Mutating a nanobody against archaeal ribosomal protein uL13

The target is the archaeal large ribosomal subunit protein uL13: MKVALMSEQSITVFDADGMIAGRLAAKMAKAALMGNHVVVVNVEKAIITGDRRTVIDAYKTKREIRNSANPTKGPFHEKRPDRMFRRMVRGMLPWSTPRARAAYKRVRVFIGVPGEFAGNEKTVLEDSRYRSPRRKHVTMGDLSHELGWTGLEVA

The starting binder is a nanobody, numbered sequentially along its chain: EVQLVESGGGLVQPGGSLRLSCAASGFIFDWFFMSWVRQAPGKGLEWVATITGGGRYTDYVDSVKGRFTISRDNAKKSLYLQMNSLRAEDTAVYYCARGGSYGDYFDYRGQGTLVTVSS

The two are predicted to dock like this:
Amino acid sequence: MKVALMSEQSITVFDADGMIAGRLAAKMAKAALMGNHVVVVNVEKAIITGDRRTVIDAYKTKREIRNSANPTKGPFHEKRPDRMFRRMVRGMLPWSTPRARAAYKRVRVFIGVPGEFAGNEKTVLEDSRYRSPRRKHVTMGDLSHELGWTGLEVA
Amino acid sequence: EVQLVESGGGLVQPGGSLRLSCAASGFIFDWFFMSWVRQAPGKGLEWVATITGGGRYTDYVDSVKGRFTISRDNAKKSLYLQMNSLRAEDTAVYYCARGGSYGDYFDYRGQGTLVTVSS
Repeated sequence: MKVALMSEQSITVFDADGMIAGRLAAKMAKAALMGNHVVVVNVEKAIITGDRRTVIDAYKTKREIRNSANPTKGPFHEKRPDRMFRRMVRGMLPWSTPRARAAYKRVRVFIGVPGEFAGNEKTVLEDSRYRSPRRKHVTMGDLSHELGWTGLEVA
Repeated sequence: EVQLVESGGGLVQPGGSLRLSCAASGFIFDWFFMSWVRQAPGKGLEWVATITGGGRYTDYVDSVKGRFTISRDNAKKSLYLQMNSLRAEDTAVYYCARGGSYGDYFDYRGQGTLVTVSS
């Protein structure tokens, strides 16, 4: 099967603002496995449910875990919200298969909205939406900052 | 440090309108849900409205649905509350708060702006 047949499929742009990151990531993994090219924008505005301090501490603990038995499987290092989210998508793919590895290549994730997608219609997945803005949560931007990502200076 | 400065309060007749503003500084504004809460004389804090970081989703207490509109301008780091069809029971000090939970309302809010609805 030639890769060129896949490269001409339309790209669907998804808006992560107000979305539960884990639910959105599962939807992106499924769409990518079906052969779709997906782009996720505004990923820093996606959320992780739970108490802010508890979530941040859990991520900090992950970063301190070492795997001396298999040094190629070191601690979780991603600080950037786009890379953290893309890694969540990877975690939802059946990685032992070439199909899953190909699907992962079809997933692109961005902080903010890049210029090349500024004119695209942005799809909102209502079943991934955070329905109770008053409940405890942390955005991926806030989490990334607490993990040490300095972010670029925002004009 | 987080700073939130509310403005736009005043005296208005029942059925009138006001627009509240909140200027935010000391944090990356887009990364946080923002809320309006209010405190009537002698009463506790009441949640009024919340908006997501990008502004896509809003939620309101039932008593203000259809009359109040929360909005934000992330370029200006500003939060707004458009209040229409005001009633005497809307009389309160209105606070801009960072976040969407009760802990956030006590920890990250401004000094407030007074709205009085009276004939």

All structures and outcomes described here are computed predictions, unverified by measurement.

The G to P mutation at binder position 54 is predicted to compromise affinity severely, relative to the starting design, which serves as the reference. G54, in CDR2, makes a backbone hydrogen bond to target D17. With proline, the binder has no reliable placement, perhaps because the ring restricts the backbone and removes its amide hydrogen.

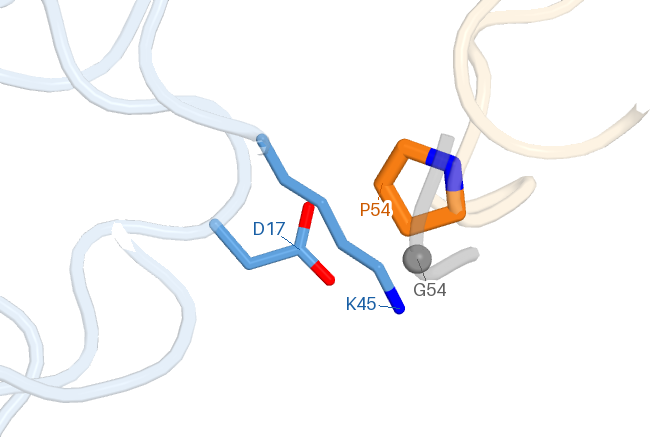
G to P at position 54, with the old residue in gray, the new in orange and target D17 and K45 in blue. The close-ups each come from a single predicted structure, whose polar contacts are dashed; the text goes by what most predictions agree on, which may be fewer bonds.

In terms of predicted binding, D to L at position 30 makes the binder far inferior to the reference. D30, in CDR1, lies against target K45. Leucine cannot complement that positive charge, which may explain why no dependable complex emerges.

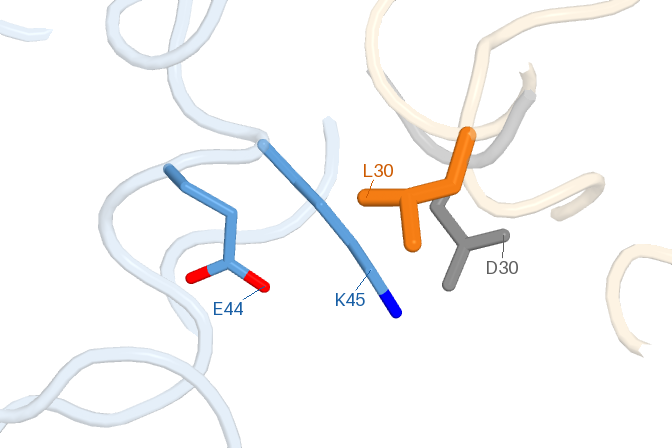
D to L at position 30, near target E44 and K45.

The next candidate carries G to L at position 54, and its computed effect on binding is unfavorable. The binder's position becomes uncertain, suggesting that a bulky side chain fits poorly where glycine meets target D17.

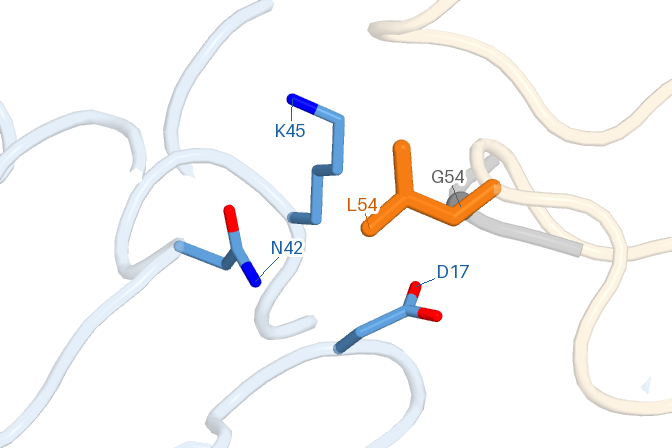
G to L at position 54, with target D17, N42 and K45.

The G to Q mutation at position 54 is expected to compromise affinity sharply. Again no clear binding mode appears. Since a polar side chain also fails, the loop probably needs glycine's small size or backbone freedom.

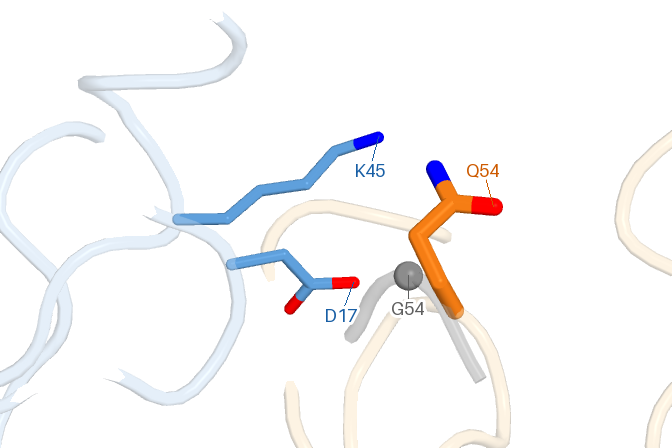
G to Q at position 54, beside target D17 and K45.

In modelled binding, F to Y at position 32 with Y to F at position 57 makes the binder superior to the reference, and this candidate replaces it. In CDR1, Y32 still rests on target D142 and adds a hydrogen bond, as its hydroxyl allows. In CDR2, F57 keeps target G18, M19 and R129 and adds the nonpolar V124. Binder T52 and the G55 backbone also gain hydrogen bonds to target D17. Neither mutation can be credited alone.

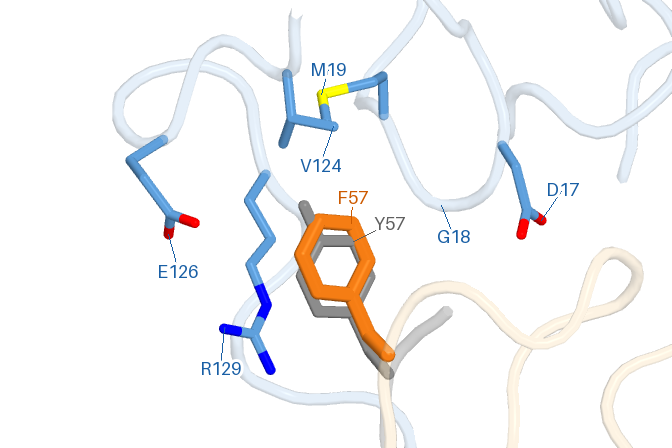
Y to F at position 57, among target G18, M19, V124 and R129.

For S to E at position 101, the predicted effect on binding is unfavorable. S101, in CDR3, only grazes target R134 and K136. Glutamate settles against R134, a seemingly good charge match, while binder R56 loses its packing on target D17. These contacts do not clearly explain the decline.

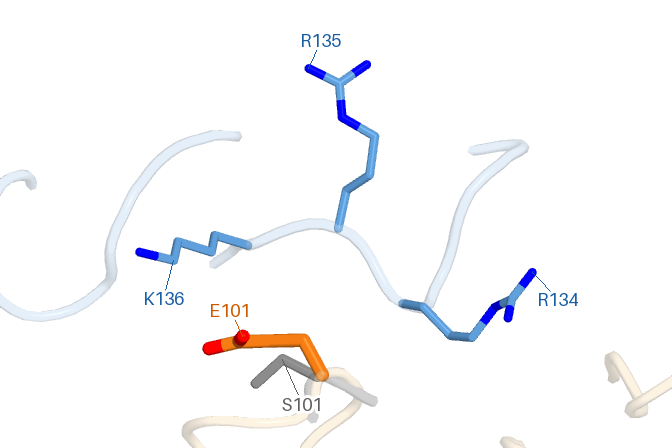
S to E at position 101, near target R134, R135 and K136.

The R to A mutation at position 56 is predicted to boost affinity, and it joins the reference. In CDR2, alanine retains the packing and backbone hydrogen bond with target D17, but gives up arginine's salt bridge to target D15 and contact with V124. Lost contacts do not account for a gain, though holding a long, charged side chain in place may cost more than it returns.

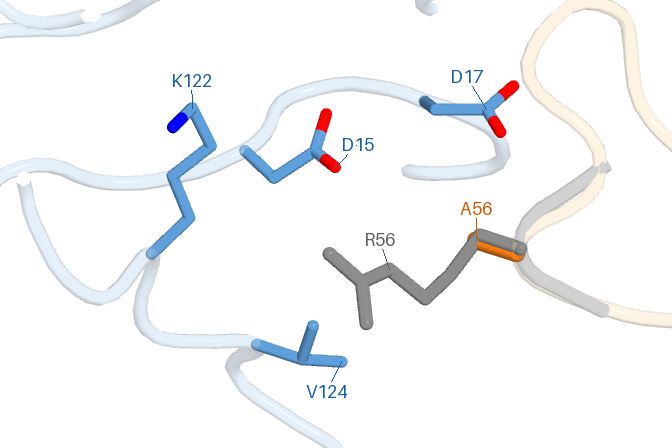
R to A at position 56, with target D15, D17 and V124.

For binding the target, D to I at position 30 is expected to leave the binder far inferior to the reference. There, D30 forms a salt bridge with target K45 despite the nearby negative charge of target E44. Isoleucine, like leucine, cannot form that bridge and yields no trustworthy placement.

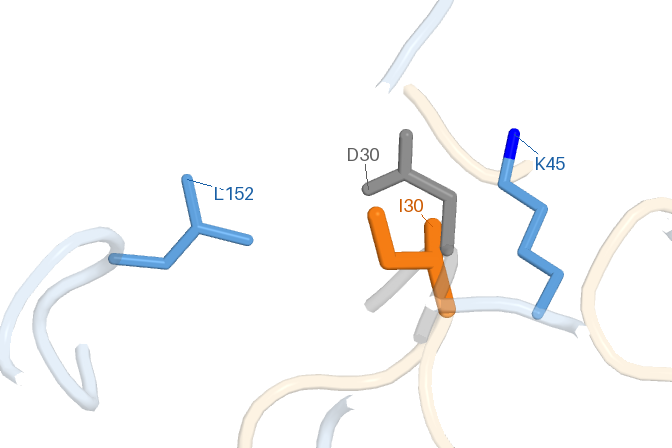
D to I at position 30, near target K45 and L152.

Another candidate pairs G to L at position 26 with W to R at position 31, and the computed effect on binding is strongly unfavorable. Within CDR1, G26 has no lasting target contact, whereas W31 lies against target E44, G141, H145 and W149 and bonds to T139 through its backbone. Losing the broad ring is the likelier reason the complex becomes uncertain, but the mutations are not separated.

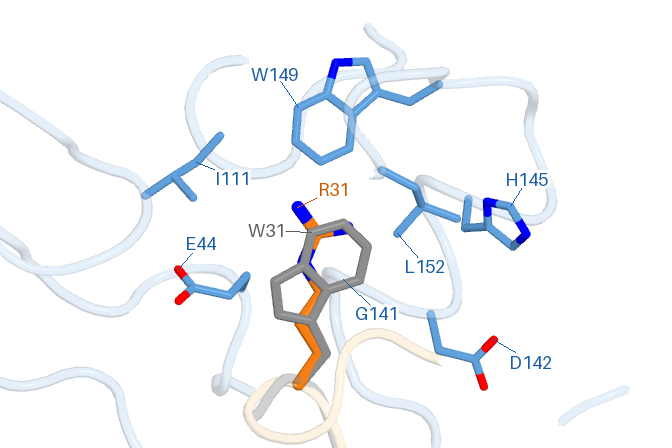
W to R at position 31, overlaid on the earlier design's pose, with target E44, G141, H145 and W149.

Together, D to N at position 30 and Y to P at position 32 are predicted to compromise affinity. N30 still touches target K45, but without a salt bridge. P32 loses target D142 and only brushes T139, with which binder W31 loses its backbone hydrogen bond and F33 its packing. Proline may distort CDR1, though either mutation could contribute.

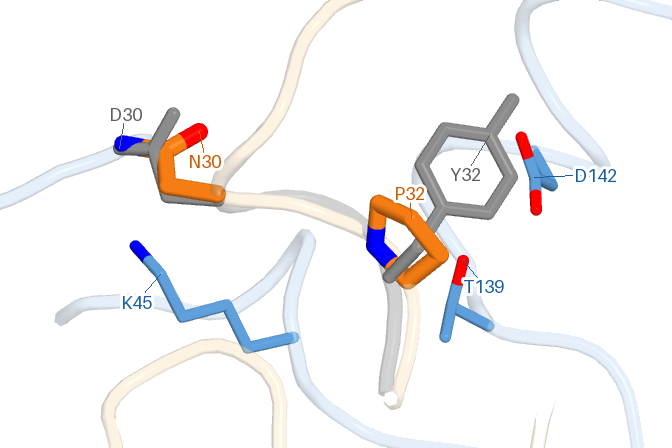
D to N at position 30 and Y to P at position 32, with target K45, T139 and D142.

In terms of computed binding, G to K at position 53 makes the binder far inferior to the reference. G53 is another CDR2 glycine whose backbone bonds to target D17. The candidate cannot be placed with confidence, plausibly because this turn has no room for lysine.

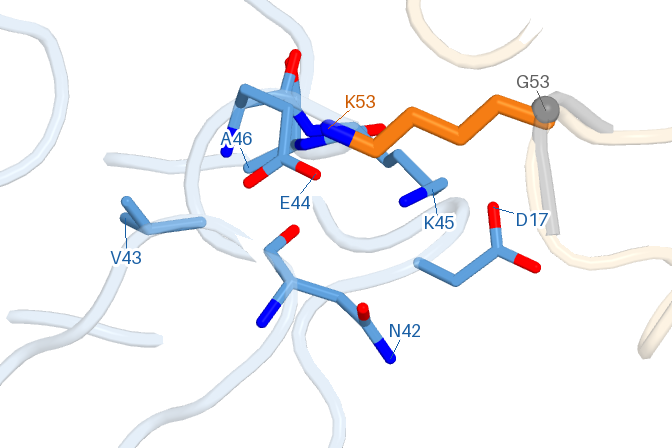
G to K at position 53, overlaid on the earlier design's pose, near target D17, N42, E44 and K45.

For D to L at position 59, the predicted effect on binding is favorable, and this candidate becomes the reference. At the end of CDR2, aspartate touches target P133, while leucine reaches both P133 and R131, probably suiting the proline ring and the nonpolar part of arginine. Elsewhere, binder Y102 replaces W47 against target R134, and binder T50 leaves P133.

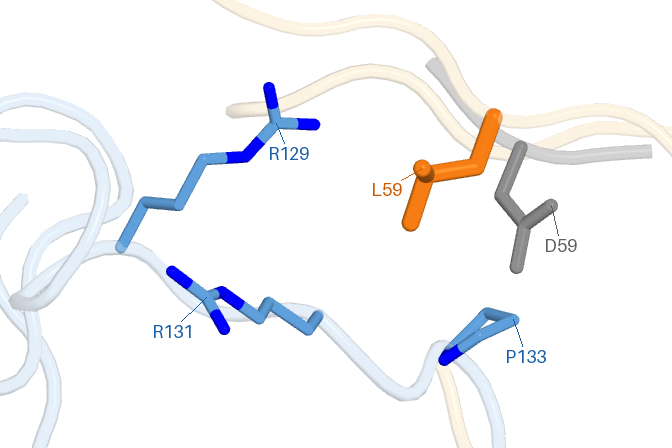
D to L at position 59, beside target R129, R131 and P133.

The combination of T to Y at position 52 and F to I at position 57 is expected to compromise affinity greatly. In the reference, T52 hydrogen-bonds to target D17 and touches G18, and F57 covers the adjoining patch. The candidate has no settled binding mode, which could reflect crowding by tyrosine, loss of the flat ring at 57, or both.

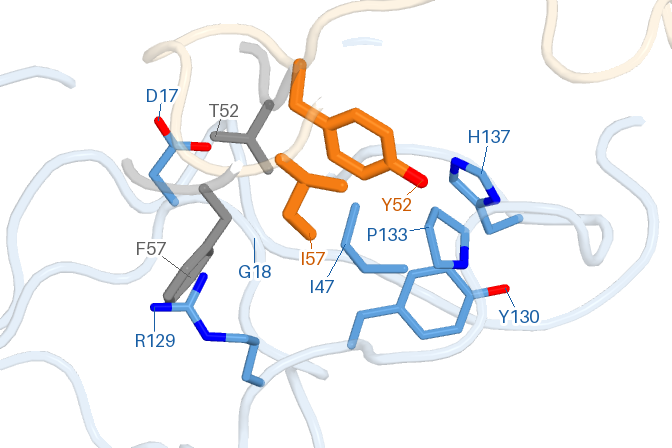
T to Y at position 52 and F to I at position 57, with target D17, G18, R129 and Y130.

In modelled binding, Y to S at position 32 with Y to F at position 102 makes the binder far inferior to the reference. S32 scarcely reaches target D142, while F102, in CDR3, stays against target R134. Binder W31 also loses target H145, and binder D104 approaches the like-charged target D51. The contacts point toward position 32 without isolating it.

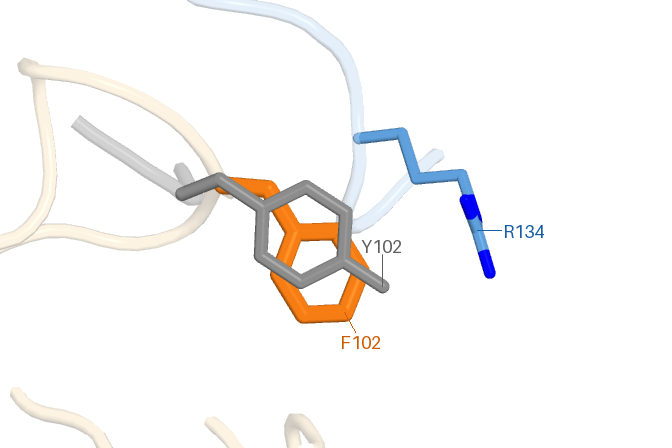
Y to F at position 102, beside target R134.

With W to K at position 31 and F to E at position 57, the computed effect on binding is strongly unfavorable. Charged side chains replace the rings that meet target H145 and W149 on one side and M19 and V124 on the other. No reliable complex results, and either loss could be responsible.

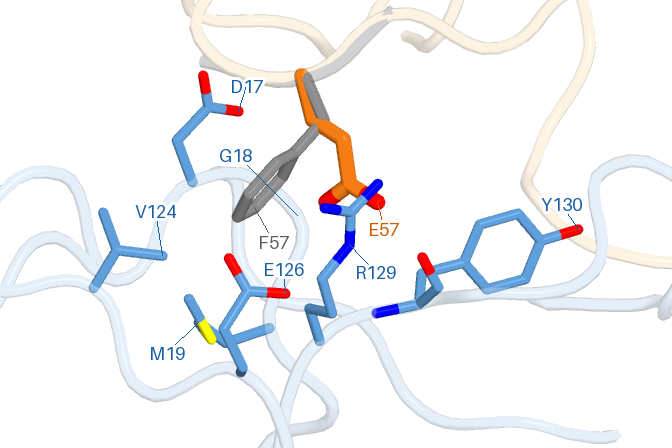
F to E at position 57, overlaid on the earlier design's pose, with target M19, V124, E126 and R129.

The Y to S mutation at position 32, made alone, is predicted to compromise affinity severely. Serine keeps a hydroxyl but seems too short to reproduce tyrosine's packing and hydrogen bond with target D142. This mutation could therefore suffice to explain the decline seen alongside Y to F at position 102.

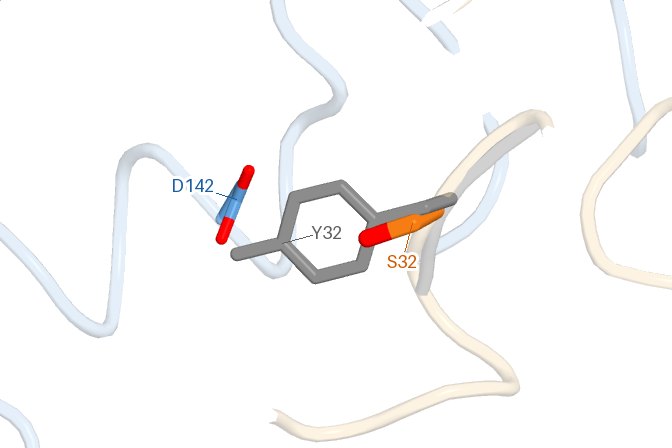
Y to S at position 32, beside target D142.

In terms of expected binding, D to T at position 30 with G to S at position 54 makes the binder far inferior to the reference. The pair removes the charge facing target K45 and a glycine bonded to target D17, and placement becomes uncertain. This agrees with earlier mutations at both positions, though their shares are unknown.

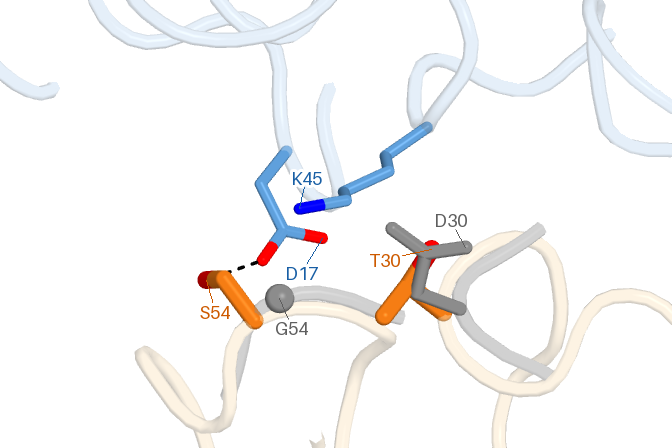
D to T at position 30 and G to S at position 54, with target D17 and K45.

The best design overall carries F to Y at position 32, R to A at position 56, Y to F at position 57 and D to L at position 59. It is predicted to bind far better than the start, with moderate confidence in its modelled interface.

Its sequence is: EVQLVESGGGLVQPGGSLRLSCAASGFIFDWYFMSWVRQAPGKGLEWVATITGGGAFTLYVDSVKGRFTISRDNAKKSLYLQMNSLRAEDTAVYYCARGGSYGDYFDYRGQGTLVTVSS

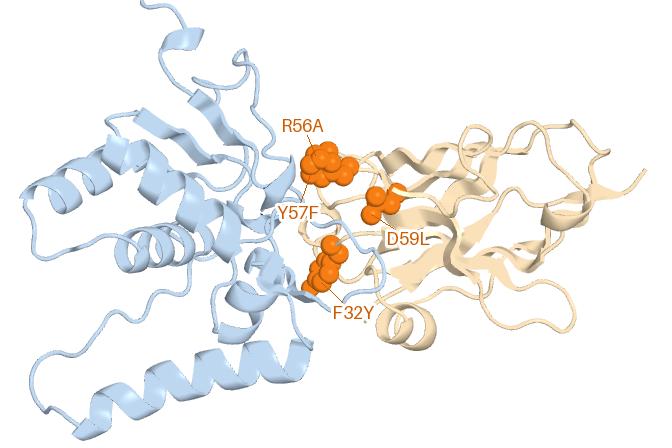
The final complex, with the target in pale blue, the binder in pale orange and side chains that differ from the start as orange spheres.

The predictions favor an interface carried by CDR1 and CDR2. In CDR1, they favor aspartate at 30 for target K45, tryptophan at 31 against target H145 and W149, and tyrosine at 32 to reach target D142. Binder F33, never mutated here, adds packing against target I47, Y130 and H137. In CDR2, they favor a compact turn around target D17, with threonine at 52, glycines at 53 to 55 and alanine at 56. Nonpolar packing follows, from phenylalanine at 57 against target M19 and V124 and leucine at 59 against target R131 and P133. The preferences at 31, 52 and 57 rest on paired mutations, and that at 55 on contacts alone.

The predictions disfavor side chains at 53 or 54, hydrophobic replacements at 30, serine at 32, loss of the rings at 31 and 57, and glutamate at 101, despite the positive target residues nearby.